# Editing a nanobody against a HigA antidote protein

The target is a HigA-family addiction module antidote protein from Idiomarinaceae.

Target sequence: MQLLPSTEHAIKHPGQVLNDRFLKRCGISITEAAAKLYMKREQLSRFINGHTGVSVELALKLEVATGVSAEYWLTRQAQYDIQQSSQSITKVKAEPFCQEVLAR

Starting nanobody, numbered sequentially along the chain: QLQLQESGPGLVKPSETLSLTCTVSGGSIKNEKYSWGWIRQPPGKGLEWIGHIFEDGFPFYEPSLENRVTISVDTSKNQFSLKLSSVTAADTAVYYCARRPVPGYFDHRGQGTLVTVSS

Folding the sequences together gives this model.
């Protein structure tokens, strides 16, 4: 019996999505992409390698450049960050404001 | 030349799954320069992006719909599909399938098909 994990695949960093689905497919170098995004090549390289996240400004630039909404890029970043925190087993210290917060 | 044709039920009950298929003719889905997607227009509103998919099955979904939407390709039939689960009256709209350049915005779409969510 085969499992159906398609919607359960690990969330990729939005920089990896940009590189794999736009830059590589279109044959656009990091240098050319950075110029078209009006950002430094080093900044773009750090983003596509997963070392920095997507800001609102970058998300808006990516919408213009790729056609994919700024909301997509920001949401993907947030999902990725949550996934990374869950996998790194870092536990946050917090308590429910009320005993019944978890009742539902 | 390039034609996209939506097909599927026009009436769906609340809480059920909306399911549509787009048949592509005059071009191949396996072309890496394009992706294939769905947009919709609720009554009296503008066009809303639902998502699109590359020929190898990699999808981009509108975040507010991501937990309910699945887009799939069937390259052997030159078709792609939309499934939207747990529908409500807010999902009533004219649904269009469309082609999207990579990178770019949708440049061809079908005639549209009205899907009504109603008891």
């Amino acid at each position: 019996m085969q499992l159906l994990p398609s919607t359960e695949h690990a969330i990729k960093h939005p920089g990896q999505v940009l590189n794999d689905r736009f830059l590589k497919r279109c044959g656009i170098s990091i240098t050319e992409a950075a110029a078209k995004l009006y950002m430094k090549r080093e900044q773009l390289s750090r983003f596509i390698n997963g070392h920095t996240g997507v800001s609102v400004e970058l998300a808006l630039k990516l919408e213009v450049a790729t056609g994919v909404s700024a909301e997509y890029w920001l949401t993907r970043q947030a999902q990725y960050d949550i996934q990374q925190s869950s996998q790194s087993i870092t536990k946050v210290k917090a308590e429910p404001f009320c005993q019944e917060v978890l009742a539902r | 030349q390039l034609q996209l044709q939506e097909s599927g039920p026009g009436l769906v009950k609340p809480s059920e799954t909306l399911s549509l298929t787009c048949t592509v003719s005059g071009g191949s889905i396996k072309n890496e320069k394009y992706s294939w997607g769905w947009i919709r227009q609720p009554p009296g509103k503008g066009l809303e992006w639902i998502g699109h998919i590359f020929e190898d099955g990699f999808p981009f979904y509108e975040p507010s719909l991501e937990n309910r939407v699945t887009i799939s390709v069937d390259t052997s039939k030159n078709q792609f599909s939309l499934k939207l689960s747990s529908v409500t009256a807010a999902d009533t709209a004219v649904y269009y399938c469309a082609r999207r350049p990579v990178p770019g915005y949708f440049d061809h779409r079908g005639q549209g098909t009205l899907v009504t969510v109603s008891s």

Every structure and binding outcome here is computed rather than measured.

## Trial 1: D56I/F60L/P103L

Problem: The starting nanobody is our first template. In its CDR2, D56 forms salt bridges with target R21 and R25, and F60 lies against target V17, R21, F22, V68 and Y72. In CDR3, P103 rests on target F22, C26 and T66. What's the binding verdict on D56I/F60L/P103L?

Solution: Unfavorable: much weaker predicted binding, with no reliable pose. Isoleucine cannot form the salt bridges, which may explain part of the loss.

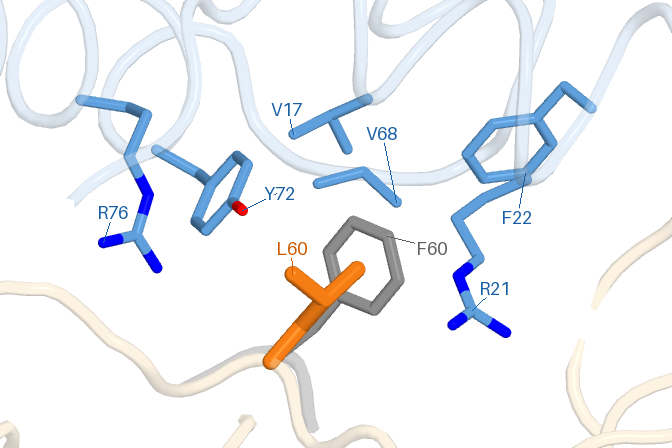
F60L laid onto the template's pose, with the old side chain gray, the new one orange, and target residues including F22, V68 and Y72 blue. In every panel, a dashed line is a polar contact in that particular model; the text follows the consensus of the predictions, so the two can differ.

## Trial 2: E32D/G104Y

Problem: E32 in CDR1 makes a backbone hydrogen bond to target R25, and G104 in CDR3 bonds backbone to backbone with target T66. Does the E32D/G104Y variant outperform the template at binding?

Solution: No, it is predicted to underperform badly, and its placement is uncertain. Tyrosine may crowd the close backbone approach that glycine allows.

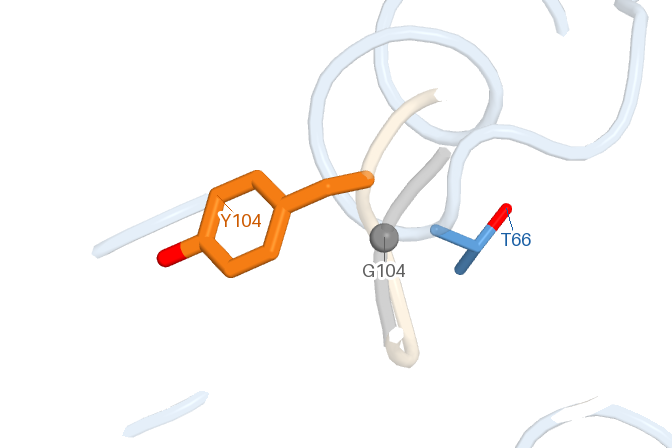
G104Y beside target T66.

## Trial 3: R100K/P103G

Problem: In CDR3, R100 hydrogen-bonds to the backbone of target G67, while P103 sits against target F22, C26 and T66. Is the nanobody a worse binder after R100K/P103G?

Solution: No, it is predicted to bind far better, and it becomes the template. K100 bonds to the backbone of target T66 and rests on target G67, while G103 only grazes the surface. Binder E32 and V102 gain packing on target R25, and framework W49 on target S69, although G104 loses its backbone bond and F58 leaves target V17. Replacing rigid proline with flexible glycine may let the loop resettle, but lysine could also contribute.

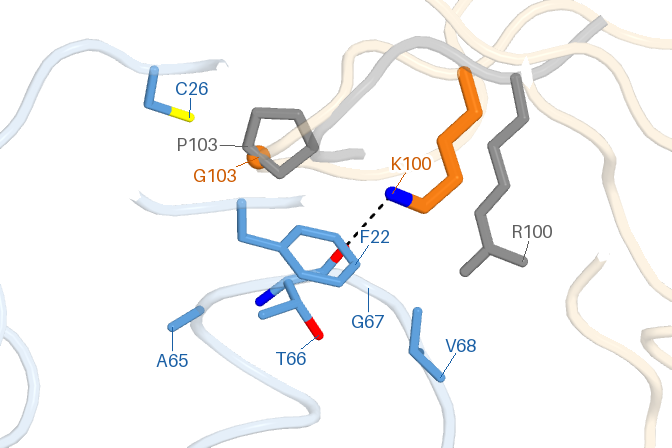
P103G and R100K near target F22, C26, T66 and G67.

## Trial 4: E32R/E55D/F60I

Problem: Binder E32 packs and bonds with target R25, and E55 in CDR2 forms a salt bridge with the same arginine. F60 spans target V17, R21, F22, V68 and Y72. Does E32R/E55D/F60I strengthen binding?

Solution: Yes, predicted binding strengthens, and this variant becomes the template. D55 keeps the salt bridge, and R32 keeps the backbone bond despite bringing like charges together. I60 covers just target F22, V68 and Y72, while binder F54 now reaches target F22. The smaller, branched isoleucine may fit this hydrophobic patch better, though no single edit can take the credit.

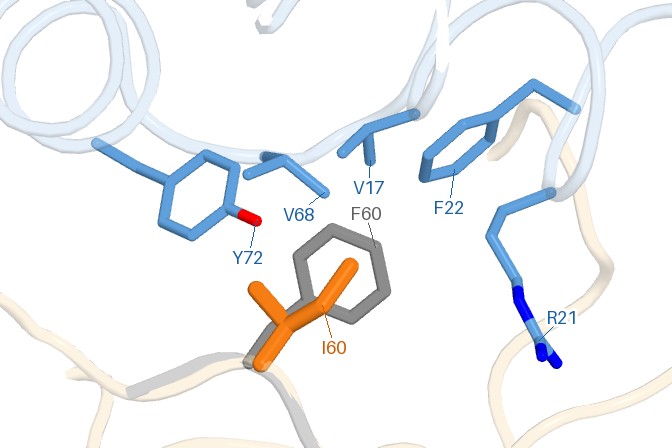
F60I among target V17, R21, F22, V68 and Y72.

## Trial 5: R32D/I60F/V102L

Problem: Binder R32 sits by target R25, and I60 covers target F22, V68 and Y72. V102 in CDR3 touches target F22, R25 and C26. What's the verdict on R32D/I60F/V102L?

Solution: Unfavorable: far weaker computed binding. F60 regains target V17 and R21, but neither L102 nor F54 packs against target F22. Binder Y105 loses its bond to target E63, and binder E62 nears the like-charged target E71. The larger side chains may disturb the fit around target F22.

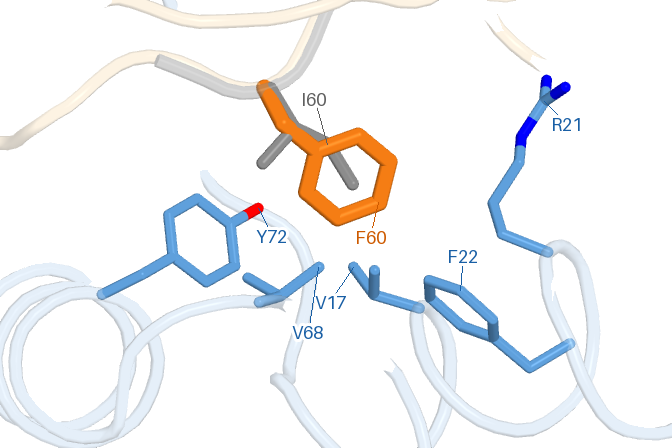
I60F among target V17, R21, F22, V68 and Y72.

## Trial 6: I60T/Y61F

Problem: Binder I60 occupies the hydrophobic patch, while its CDR2 neighbor Y61 only brushes target Y72. Does I60T/Y61F outperform the template?

Solution: No, predicted binding falls far short, and no dependable pose emerges. Threonine is branched like isoleucine but smaller and polar, so it probably suits the patch poorly.

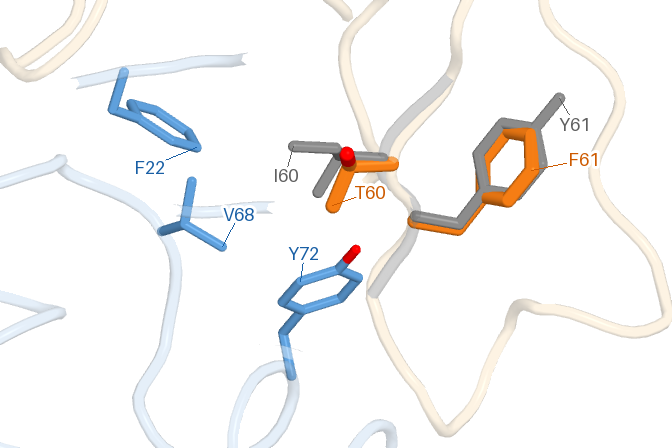
I60T and Y61F laid onto the template's pose, near target F22, V68 and Y72.

## Trial 7: I60L/Y61N

Problem: Again, I60 contacts target F22, V68 and Y72, and Y61 skims the last of these. Is the nanobody a worse binder after I60L/Y61N?

Solution: Yes, it is predicted to bind worse. L60 loses target V68, F54 loses target F22, and N61 stays peripheral. New packing of W49 on target Y72 and F58 on target K12 does not compensate. Leucine matches isoleucine in size, so shape may matter, though Y61N could share the blame.

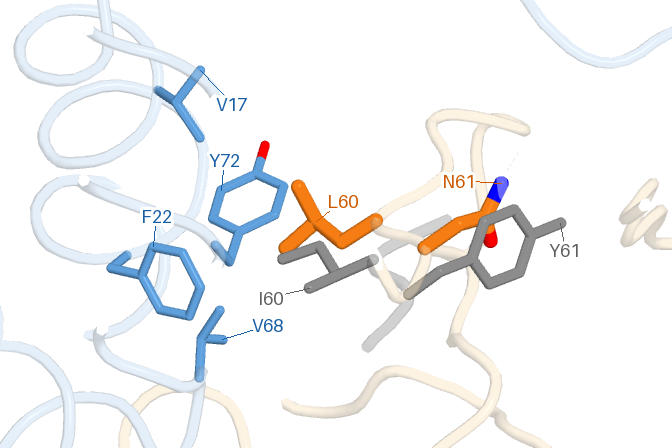
I60L and Y61N near target V17, F22, V68 and Y72.

## Trial 8: R32Q/F54W/Y105T

Problem: Binder R32 bonds to target R25, and F54 in CDR2 lies on target R21, F22 and R25. Y105 in CDR3 hydrogen-bonds to the backbones of target E63 and V64 and leans on target V64 and G67. Does R32Q/F54W/Y105T strengthen binding?

Solution: No, modelled binding gets weaker. W54 keeps the same partners, but Q32 hardly reaches target R25 and T105 makes no lasting contact. The missing hydrogen bonds are a likely cause.

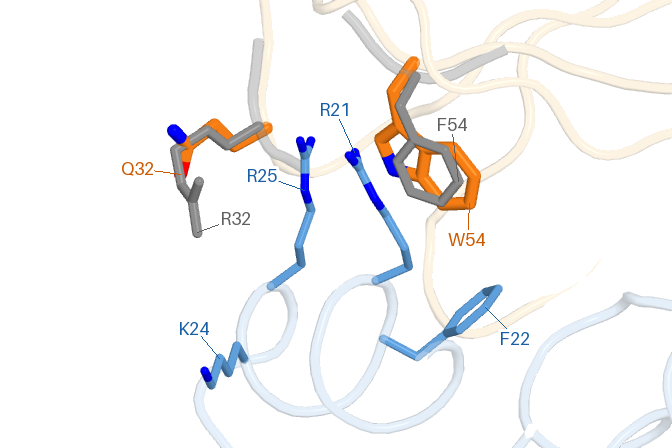
F54W and R32Q near target R21, F22, K24 and R25.

## Trial 9: R32D/G104Y

Problem: Binder R32 makes its backbone bond to the like-charged target R25, while G104 lightly touches target A65, T66 and G67. What's the verdict on R32D/G104Y?

Solution: Unfavorable: weaker predicted binding. D32 keeps the bond, Y104 finds little to touch, and Y105 loses its bond to target E63. Removing the charge repulsion is not enough, perhaps because the new tyrosine shifts CDR3.

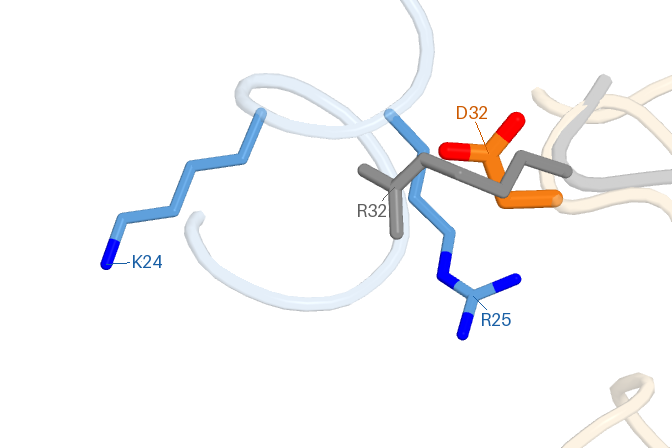
R32D beside target K24 and R25.

## Trial 10: V102Y/G103S/Y105F

Problem: In CDR3, V102 meets target F22, R25 and C26, G103 skims the surface, and Y105 bonds to target E63 and V64. Does V102Y/G103S/Y105F outperform the template?

Solution: No, it is expected to underperform. Y102 gains a hydrogen bond to target R25 but leaves target F22, and S103 adds little. F105 retains only target G67. It lacks tyrosine's hydroxyl, and losing those hydrogen bonds plausibly contributes.

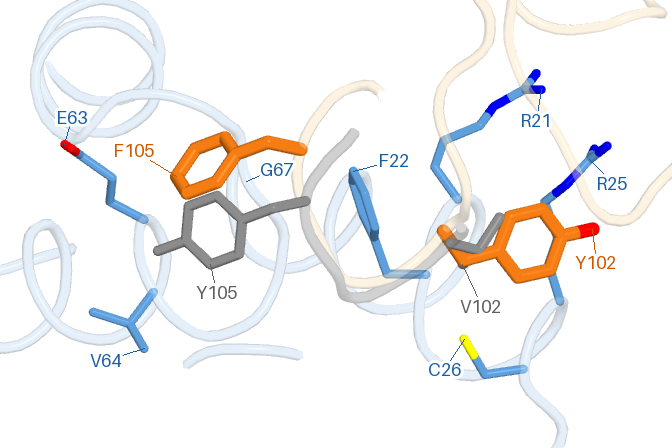
V102Y and Y105F near target F22, R25, E63, V64 and G67.

## Trial 11: R32D/G103P/G104Y

Problem: Binder R32 bonds to target R25, and glycines 103 and 104 pass lightly over target A65 and T66. Is the nanobody a worse binder after R32D/G103P/G104Y?

Solution: Yes, it is predicted to bind far worse. P103 presses on target F22 and C26, but V102 loses target R25 and C26, and F54 loses target F22. Only the proline separates this variant from the milder loss in trial 9, suggesting that it hinders the fit of surrounding residues.

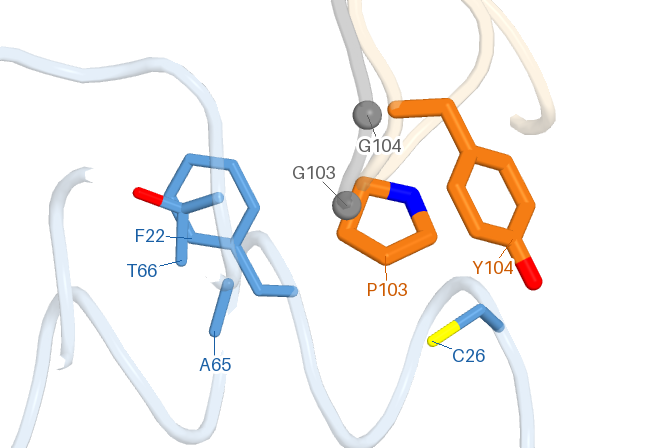
G103P and G104Y near target F22, C26, A65 and T66.

## Trial 12: R32W/Y105F

Problem: Binder R32 bonds to target R25, and Y105 to the backbones of target E63 and V64. Does R32W/Y105F strengthen binding?

Solution: No, computed binding gets much weaker, with no trustworthy pose. The missing hydroxyl is again a suspect, as is the bulky tryptophan.

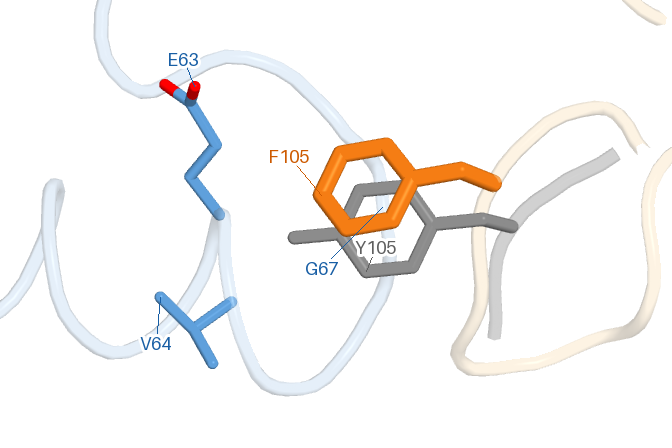
Y105F near target E63, V64 and G67.

## Trial 13: F54Q/F58D

Problem: In CDR2, F54 covers target R21, F22 and R25, and F58 covers target V17 and R21. What's the verdict on F54Q/F58D?

Solution: Unfavorable: much weaker predicted binding, and the complex cannot be placed reliably. Arginines offer packing surface as well as charge, and polar replacements probably cannot use that surface as aromatic rings do.

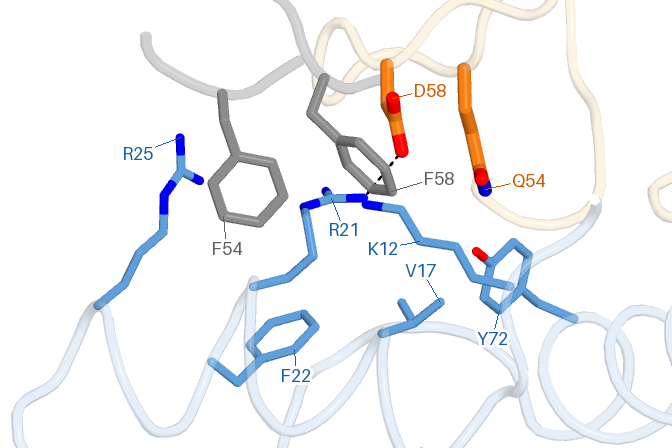
F58D and F54Q near target V17, R21, F22 and R25.

## Trial 14: R32E/D55L/G103S

Problem: Target R25 takes a backbone bond from binder R32 and a salt bridge from binder D55, while G103 makes only glancing contacts. Does R32E/D55L/G103S outperform the template?

Solution: No, it underperforms by a wide predicted margin. E32 gains a salt bridge to target R25, and S103 bonds to the backbone of target A65. However, L55 has no stable partner and Y105 loses its bond to target E63. The new bridge may be a poor substitute for the old one.

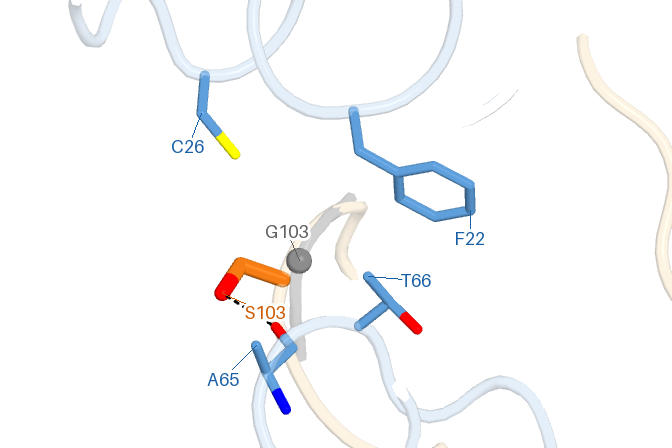
G103S near target F22, C26, A65 and T66.

## Trial 15: F54N/D56Y/F58G

Problem: Binder F54 and F58 both lie against target R21, and D56 bridges to target R21 and R25. Is the nanobody a worse binder after F54N/D56Y/F58G?

Solution: Yes, predicted binding is far worse, and the pose is unresolved. Removing both packing and charge pairing probably undoes CDR2's hold on the arginines.

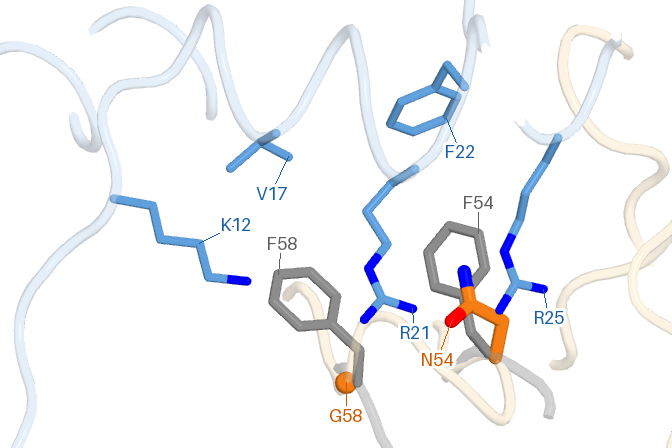
F54N and F58G laid onto the template's pose, near target V17, R21, F22 and R25.

## Trial 16: I60V/G103Q

Problem: Binder I60 contacts target F22, V68 and Y72, and G103 grazes target F22, C26, A65 and T66. Does I60V/G103Q strengthen binding?

Solution: No, modelled binding weakens greatly. Q103 rests on target C26, but V60 keeps only target Y72. One carbon smaller than isoleucine, valine may be too short to span the patch.

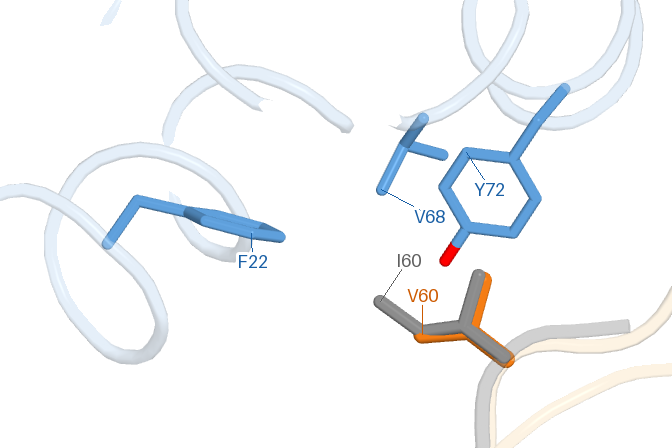
I60V near target F22, V68 and Y72.

## Trial 17: N31F/I60S

Problem: N31 in CDR1 scarcely reaches target R25, whereas I60 sits on the hydrophobic patch. What's the verdict on N31F/I60S?

Solution: Unfavorable: far weaker predicted binding, without a credible pose. Small, polar serine probably leaves the patch uncovered, while the effect of N31F is unclear.

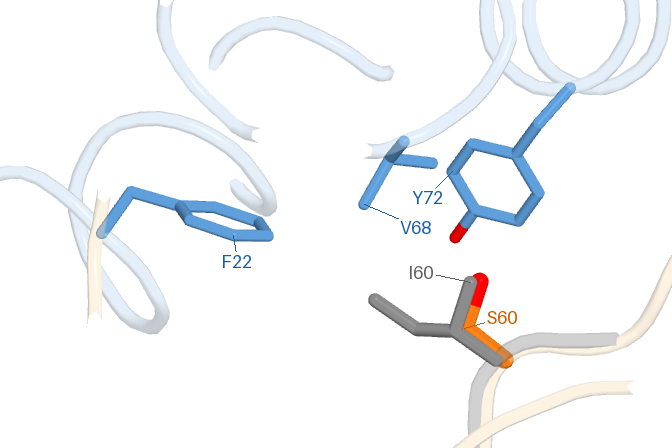
I60S laid onto the template's pose, near target F22, V68 and Y72.

## Trial 18: D56K/I60M/K100H

Problem: Binder D56 pairs with target R21 and R25, I60 covers the patch, and K100 bonds to the backbone of target T66. Does D56K/I60M/K100H outperform the template?

Solution: No, it is predicted to do far worse, and its contacts cannot be assigned. Lysine facing two arginines would turn attraction into repulsion, though the other edits may also hurt.

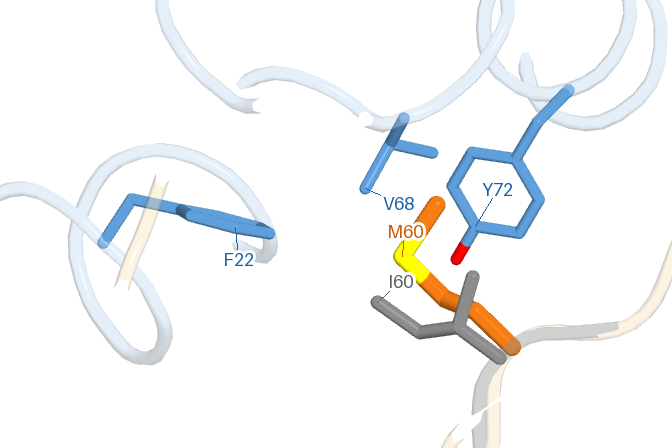
I60M laid onto the template's pose, near target F22, V68 and Y72.

## Trial 19: I60V/G103Y

Problem: Binder I60 spans target F22, V68 and Y72, while G103 makes only light contact around target C26. Is the nanobody a worse binder after I60V/G103Y?

Solution: Yes, computed binding is far worse. Y103 bonds to the backbone of target F22 and lies against target F22, C26 and I28. G104 regains its bond to target T66, and framework E66 bridges to target R76. Yet V60 again holds only target Y72. That loss, or strain from replacing glycine, may outweigh the added contacts.

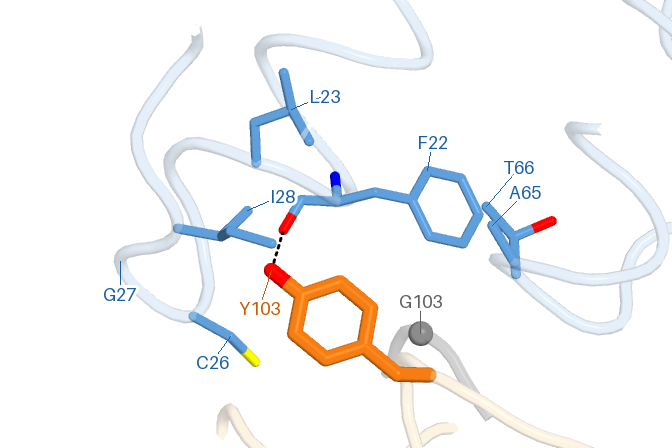
G103Y near target F22, C26, I28, A65 and T66.

## What this target wants from a binder

The best design is E32R/E55D/F60I/R100K/P103G, which carries forward the edits of trials 3 and 4. It is predicted to bind far better than the start, with moderate confidence in the modelled interface.

Final sequence: QLQLQESGPGLVKPSETLSLTCTVSGGSIKNRKYSWGWIRQPPGKGLEWIGHIFDDGFPIYEPSLENRVTISVDTSKNQFSLKLSSVTAADTAVYYCARKPVGGYFDHRGQGTLVTVSS

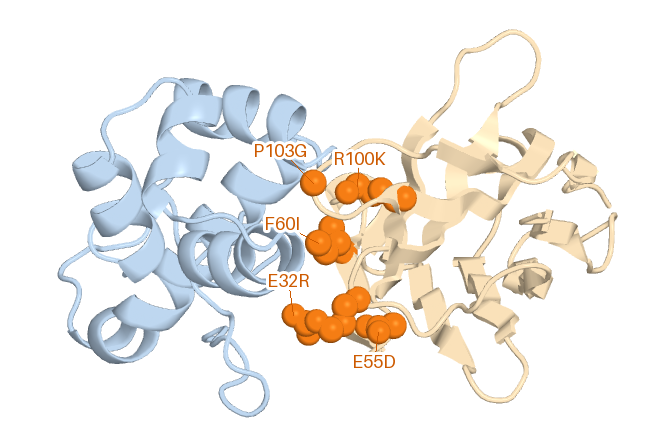
The final complex, with the target pale blue, the binder pale orange, and side chains that differ from the start as orange spheres.

Around target R21 and R25, the predictions favor both charge pairing and aromatic packing: aspartates at binder positions 55 and 56, and phenylalanines at 54 and 58. Binder R32 adds a backbone bond, though the value of its side chain is never isolated.

On the hydrophobic patch of target F22, V68 and Y72, they favor isoleucine at binder position 60. Variants with smaller, polar, aromatic or differently shaped residues there all rank lower, although each carries other edits too.

In CDR3, they favor K100 and Y105 for hydrogen bonds to the target backbone, compact V102 against target F22, R25 and C26, and glycines at 103 and 104.

The predictions argue against stripping CDR2 of its acids or rings, removing the hydroxyl of binder Y105, and stiffening or enlarging the glycine pair. Extra contacts at one position are no sure gain when others are lost nearby.